Researcher: The target is a bacterial YCII-related domain-containing protein, possibly a single domain of it, and the site is a helical surface with an adjoining loop. The binder is a nanobody, numbered sequentially rather than by an antibody scheme.

Target: MKKYIFITPEGNTTAPNGDEVENMQVIGIVEEVADENEALKKLLLENDWIFDTEFNIAEFICHEII

Starting nanobody: QVQLVESGGGVVQPGRSLRLSCAASGFTGPIFAMGWYRQAPGKQRELVASISLFDIRINYADSVKGRFTISRDNSKNTMYLQMNSLKPEDTAVYYCARSKGGSRLSTYNYDYWGQGTQVTVSS

A model of the two together, with the target as the first chain:
């Protein structure tokens, strides 16, 4: 069983100088899954709020972590 | 080539049922949100039903709750709309739609649309 983190490049944050900058945002972490597909399914089941956002799920980046 | 093809429309009497199908082809990758929309003459296109990635969220317009059922068979790349207890108010062109990957199940996140199938409910 593995642990995965999901991040997205979508969205901006404001730097201290007032400029808008692109920033990688953490969507969530899922544990106790066999692979990335099961990880994405579990992420969406546990984080139903994602469906109410403008995030593009196709842009999510999935990484296995320790 | 990306295509969505609706079928199953027709002319039926009030109280009867129809089952619409939407066959998807030419898409690669995971099957994201899909939905059914309808447009009656002189009216704006409205959401009828939608289904999310992994079928986790299903939404219905208030006017069809309890009468219509959306489902999907991902092995056949086909979405269905079972329409029971049809009323004259359900008369419209029905369109299927598919998202590129948007998380939101609203009209504004669907990038692909079919040509539509006519449903007419009259005596």

How do they meet?

Modeller: All the structures and outcomes here are computed predictions, and none is a laboratory measurement. The binder's CDR2 lies against the target's helices around L44 and F51, CDR3 follows the target loop from T53 to N56, and CDR1 reaches target I57 and A58. Each design is compared with the reference, the best so far, initially this starting sequence.

Researcher: What does S52F+G101L do to the nanobody?

Modeller: S52 in CDR2 rests against target F51, and G101 in CDR3 shares a backbone hydrogen bond with target I57. The design scores far below the reference, with no reliable placement on the target. Crowding is plausible, but either substitution could be responsible.

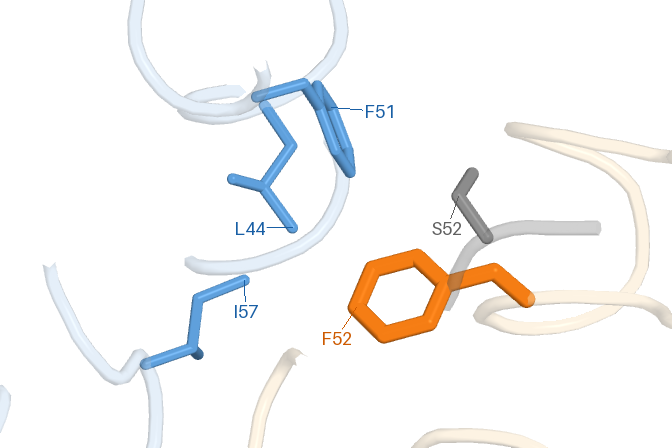
S52F near target L44, F51 and I57, with the old side chain gray, the new one orange and target residues blue. Here and below, any dashes link polar atoms that lie close in one sampled model; the text goes by what most predictions agree on, which may be fewer bonds.

Researcher: And I56W, in CDR2?

Modeller: Binder I56 sits on a hydrophobic patch formed by target L44, L45 and F51. With tryptophan, the modelled interaction gets much weaker, and no dependable complex emerges. Tryptophan is also hydrophobic, so its bulk or shape is the likely problem.

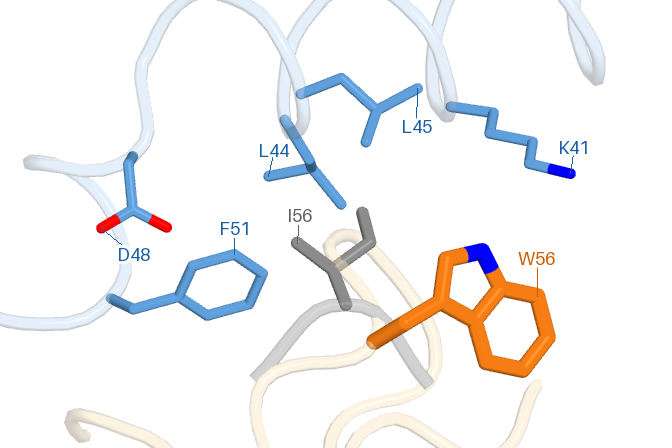
I56W beside target L44, L45 and F51.

Researcher: What about S52E?

Modeller: This replaces the serine touching target F51 with a longer, charged side chain. It is predicted to impair binding severely, leaving the nanobody's position uncertain. A carboxylate may be costly to bury against an aromatic ring, especially with target D48 and D52 in the area.

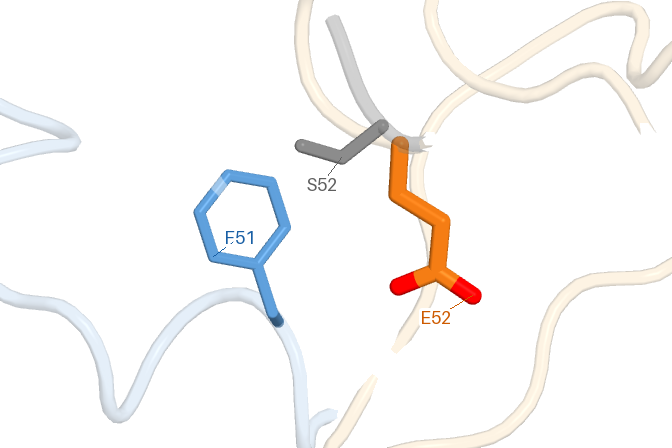
S52E with target F51.

Researcher: How does N109D fare?

Modeller: N109 in CDR3 has no consistent contact with the target. The design scores level with the reference, so it is not adopted. Aspartate makes no lasting contact either, which probably explains why the added charge is tolerated.

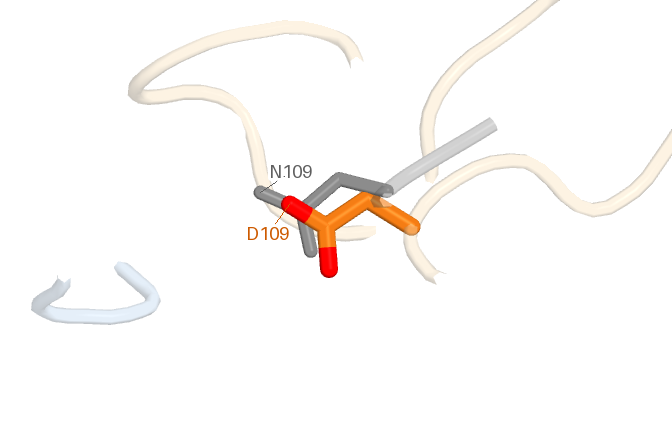
N109D, with no target residue near enough to draw.

Researcher: What happens with I56A+G101N?

Modeller: The isoleucine covers target L44, L45 and F51, while the glycine bonds to the backbone of target I57. The pair underperforms badly in silico and yields no trustworthy pose. Alanine may leave the patch uncovered, or asparagine may distort CDR3; their effects cannot be separated.

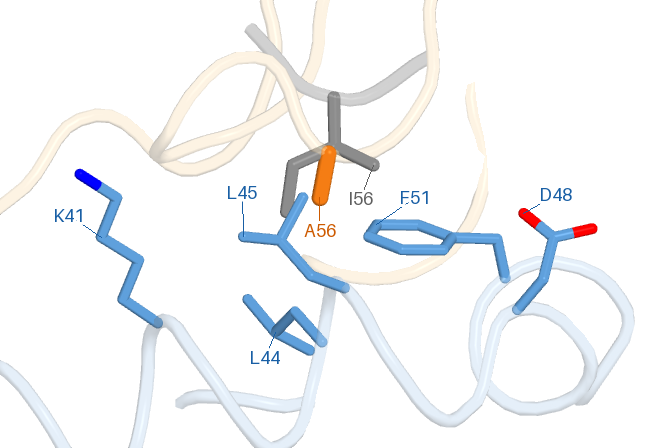
I56A facing target L44, L45 and F51.

Researcher: And S103A, in CDR3?

Modeller: Binder S103 touches target I50 and I57, and its hydroxyl hydrogen-bonds to target T53 and the backbones of I50, T53 and F55. Alanine is predicted to bind better, and this design becomes the reference.

The hydroxyl bonds go, but A103 keeps the packing and a backbone-to-backbone bond with target F55. Binder L53 also gains contact with target L40, and binder R104 now touches target D52 and bonds to its backbone. A buried hydroxyl must repay the cost of shedding water, so a methyl may suit this spot between isoleucines better.

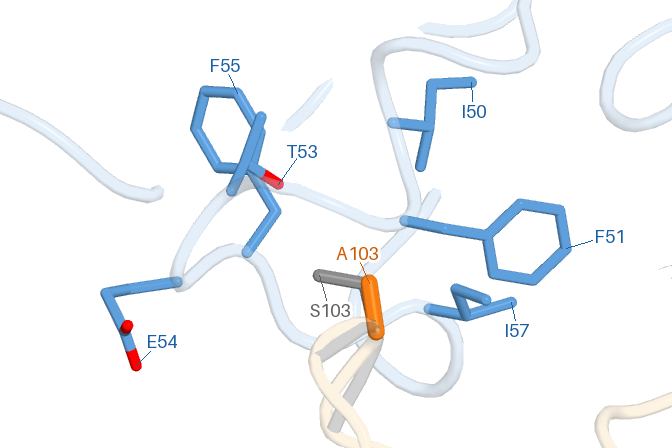
S103A among target I50, T53, F55 and I57.

Researcher: With A103 in place, what does S52W+I56W give?

Modeller: Both original residues touch target F51, and the isoleucine also reaches L44 and L45. The design is predicted to bind far worse, with no convincing docked arrangement. Such large rings probably overfill the space, although I56W was damaging alone, so this says little about S52W.

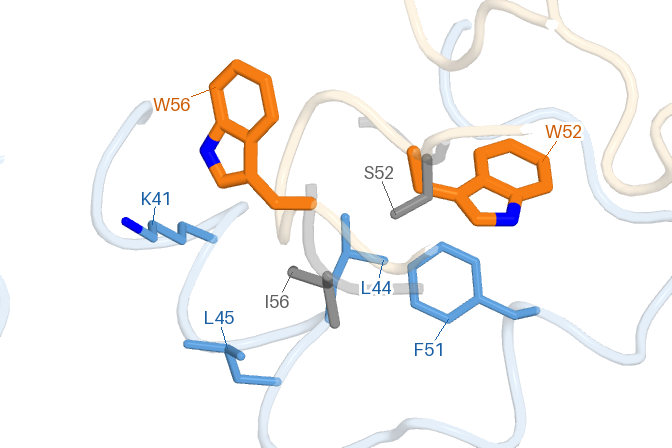
S52W+I56W near target K41, L44, L45 and F51.

Researcher: What about I56L?

Modeller: The isoleucine on target L44, L45 and F51 becomes its isomer. This scores far below the reference, and the pose is no longer well defined. Leucine has the same size and similar hydrophobicity, which suggests that isoleucine's branching next to the backbone matters, though no contacts are available to confirm it.

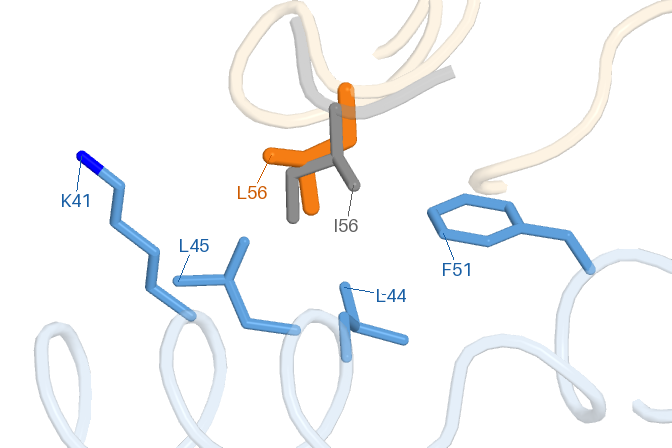
I56L alongside target K41, L44, L45 and F51.

Researcher: And I56N+G102N?

Modeller: Binder I56 covers that same patch, while G102 in CDR3 only grazes target F55 and N56. The modelled interaction gets much weaker, without a settled binding geometry. A polar amide seems a poor match for the patch, and losing glycine could strain the loop, but neither effect is isolated.

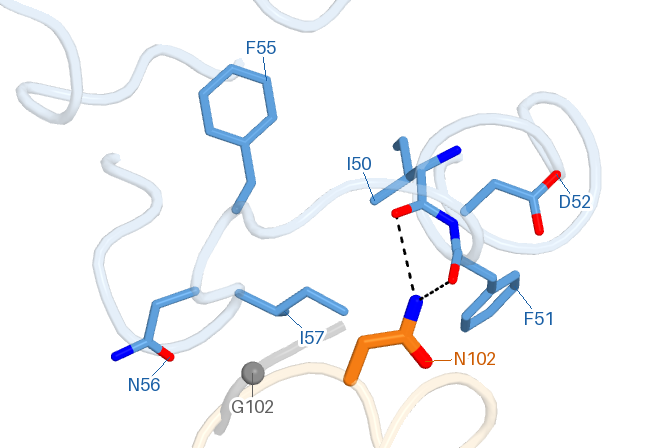
G102N near target F55, N56 and I57.

Researcher: How does F54D compare?

Modeller: F54 in CDR2 lies across target N37, L40, K41 and L44. Aspartate is predicted to impair binding greatly, and the nanobody cannot be placed with confidence. An acid could in principle pair with target K41, but that apparently cannot replace a ring covering the leucines.

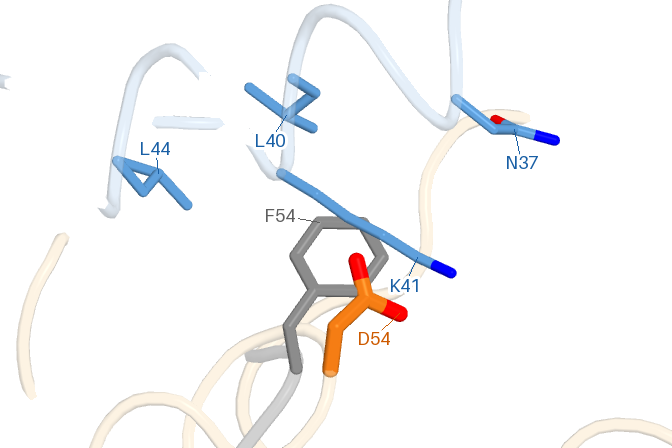
F54D with target N37, L40, K41 and L44.

Researcher: What about I31L+F32Y, in CDR1?

Modeller: In the reference, binder I31 makes no stable contact and F32 touches target A58. The pair outperforms it in silico, and both substitutions are carried forward. L31 still has no regular partner, while Y32 lies against target I57 as well as A58. That broader packing may help, though the gain cannot be assigned to tyrosine alone.

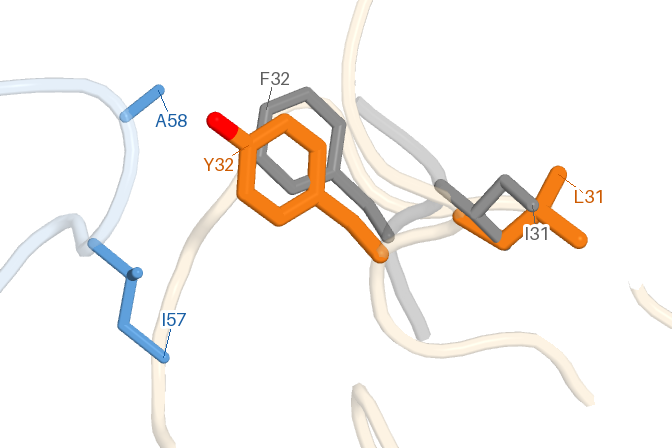
I31L+F32Y with target I57 and A58.

Researcher: What comes of L53P+A103S?

Modeller: L53 in CDR2 now touches target L40, L44 and I57; binder A103 sits against target I50 and I57 and bonds to the F55 backbone. This design scores far below the reference. Proline keeps only the I57 contact, and binder Y32 loses its packing. Serine restores hydroxyl bonds to target I50 and T53. Lost hydrophobic contact probably outweighs those bonds, but serine already scored below alanine, so proline may not explain the whole drop.

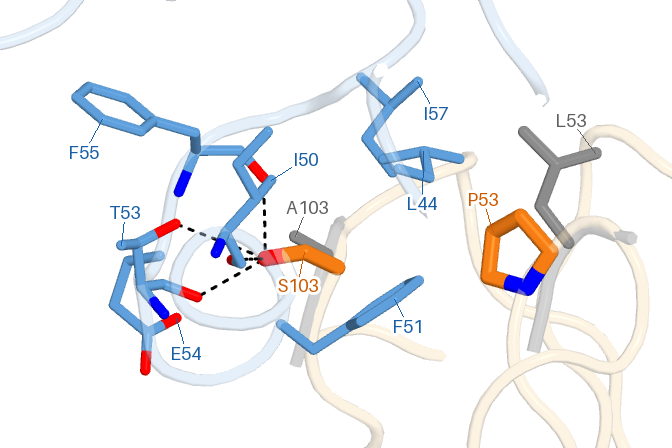
L53P+A103S amid target L44, I50, T53, F55 and I57.

Researcher: And P30R+Y108E?

Modeller: Neither P30 in CDR1 nor Y108 in CDR3 touches the target consistently. Together the substitutions are predicted to improve binding, giving a new reference. R30 hydrogen-bonds to target N37 and leans on L40, while E108 has no steady partner. Arginine's long chain and polar tip plausibly extend the interface, though an indirect contribution from E108 remains possible.

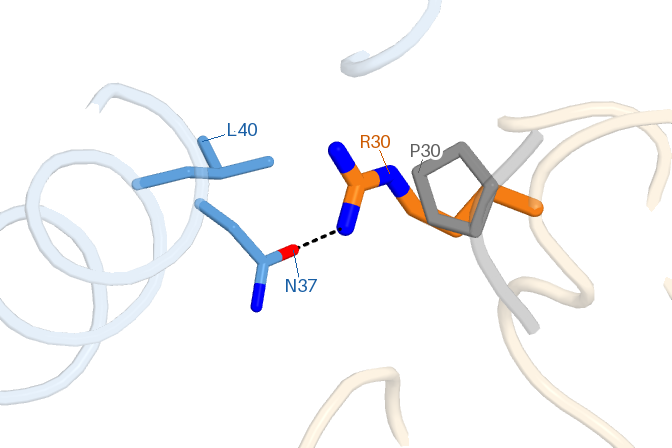
P30R beside target N37 and L40.

Researcher: What does R104K do?

Modeller: R104 in CDR3 forms a salt bridge with target E54, rests on D52 and T53, and hydrogen-bonds to the D52 backbone. The lysine design is predicted to bind much worse. K104 touches target E54 and keeps the salt bridge but loses the rest. Binder A103 also loses target I50 and its bond to F55, and binder Y32 loses target I57. Charge alone seems insufficient: arginine's flat guanidinium group may hold CDR3 in position.

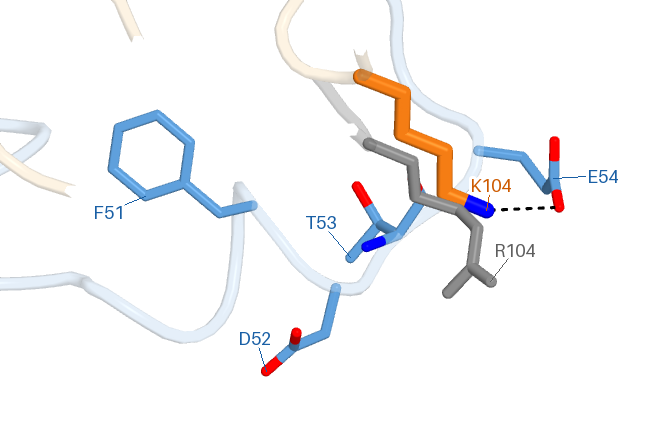
R104K next to target D52, T53 and E54.

Researcher: How about Y32M?

Modeller: The tyrosine covers target I57 and A58. Methionine underperforms in silico, so Y32 stays. M32 only brushes A58, suggesting that a flexible chain covers this surface less well than a ring. Binder E108 also comes near target E54, which may add repulsion.

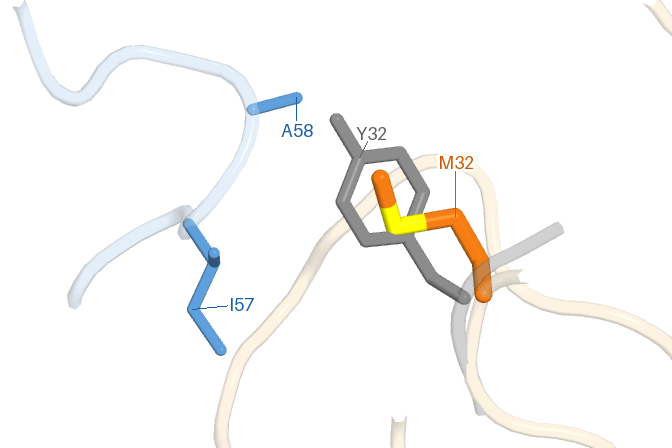
Y32M near target I57 and A58.

Researcher: And S52R+G101A?

Modeller: Binder S52 still touches target F51, and G101 still bonds to the target I57 backbone. The modelled interaction gets far weaker, with no credible pose. Every replacement for S52 is larger, so limited room is a consistent explanation. Glycine may matter too, but G101 never changes alone.

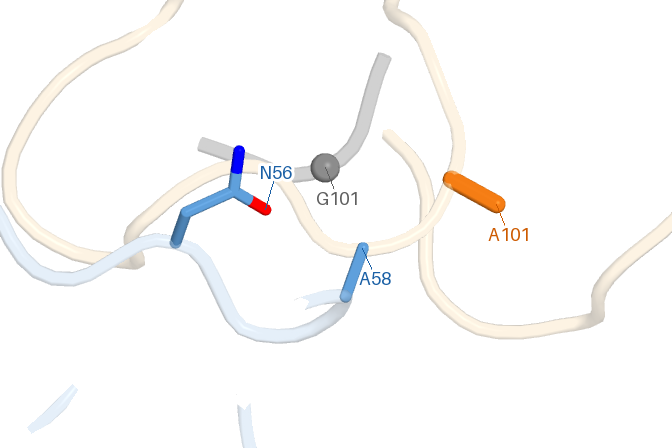
G101A with target N56 and A58.

Researcher: Which design is best overall?

Modeller: The one carrying P30R+I31L+F32Y+S103A+Y108E. It scores far above the start, and its interface is predicted with confidence.

Its sequence: QVQLVESGGGVVQPGRSLRLSCAASGFTGRLYAMGWYRQAPGKQRELVASISLFDIRINYADSVKGRFTISRDNSKNTMYLQMNSLKPEDTAVYYCARSKGGARLSTENYDYWGQGTQVTVSS

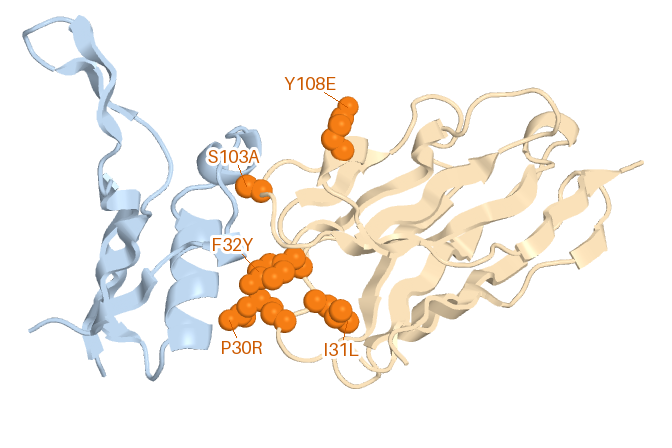
The whole final complex, with the target pale blue, the binder pale orange and side chains that differ from the start as orange spheres.

Researcher: So what does this target want from a binder?

Modeller: The predictions favor a closely fitted hydrophobic CDR2: L53 and aromatic F54 over target L40 and L44, isoleucine at 56 on target L44, L45 and F51, and small S52 beside that F51. Binder R57 forms salt bridges with target D48 and D52, though no substitution tests it.

In CDR3, they favor alanine over serine at 103 and arginine over lysine at 104, with binder G101 and A103 bonding to the backbones of target I57 and F55. In CDR1, they favor an aromatic ring at 32 over target I57 and A58, and possibly arginine at 30 reaching target N37 and L40.

They argue against bulk or charge at binder position 52, an acid at 54 and reshaping 56. Proline at 53 and replacing the glycines at 101 and 102 also look risky, though only paired substitutions support that. At this site, similar chemistry does not guarantee a similar predicted fit, and extra hydrogen bonds need not improve it.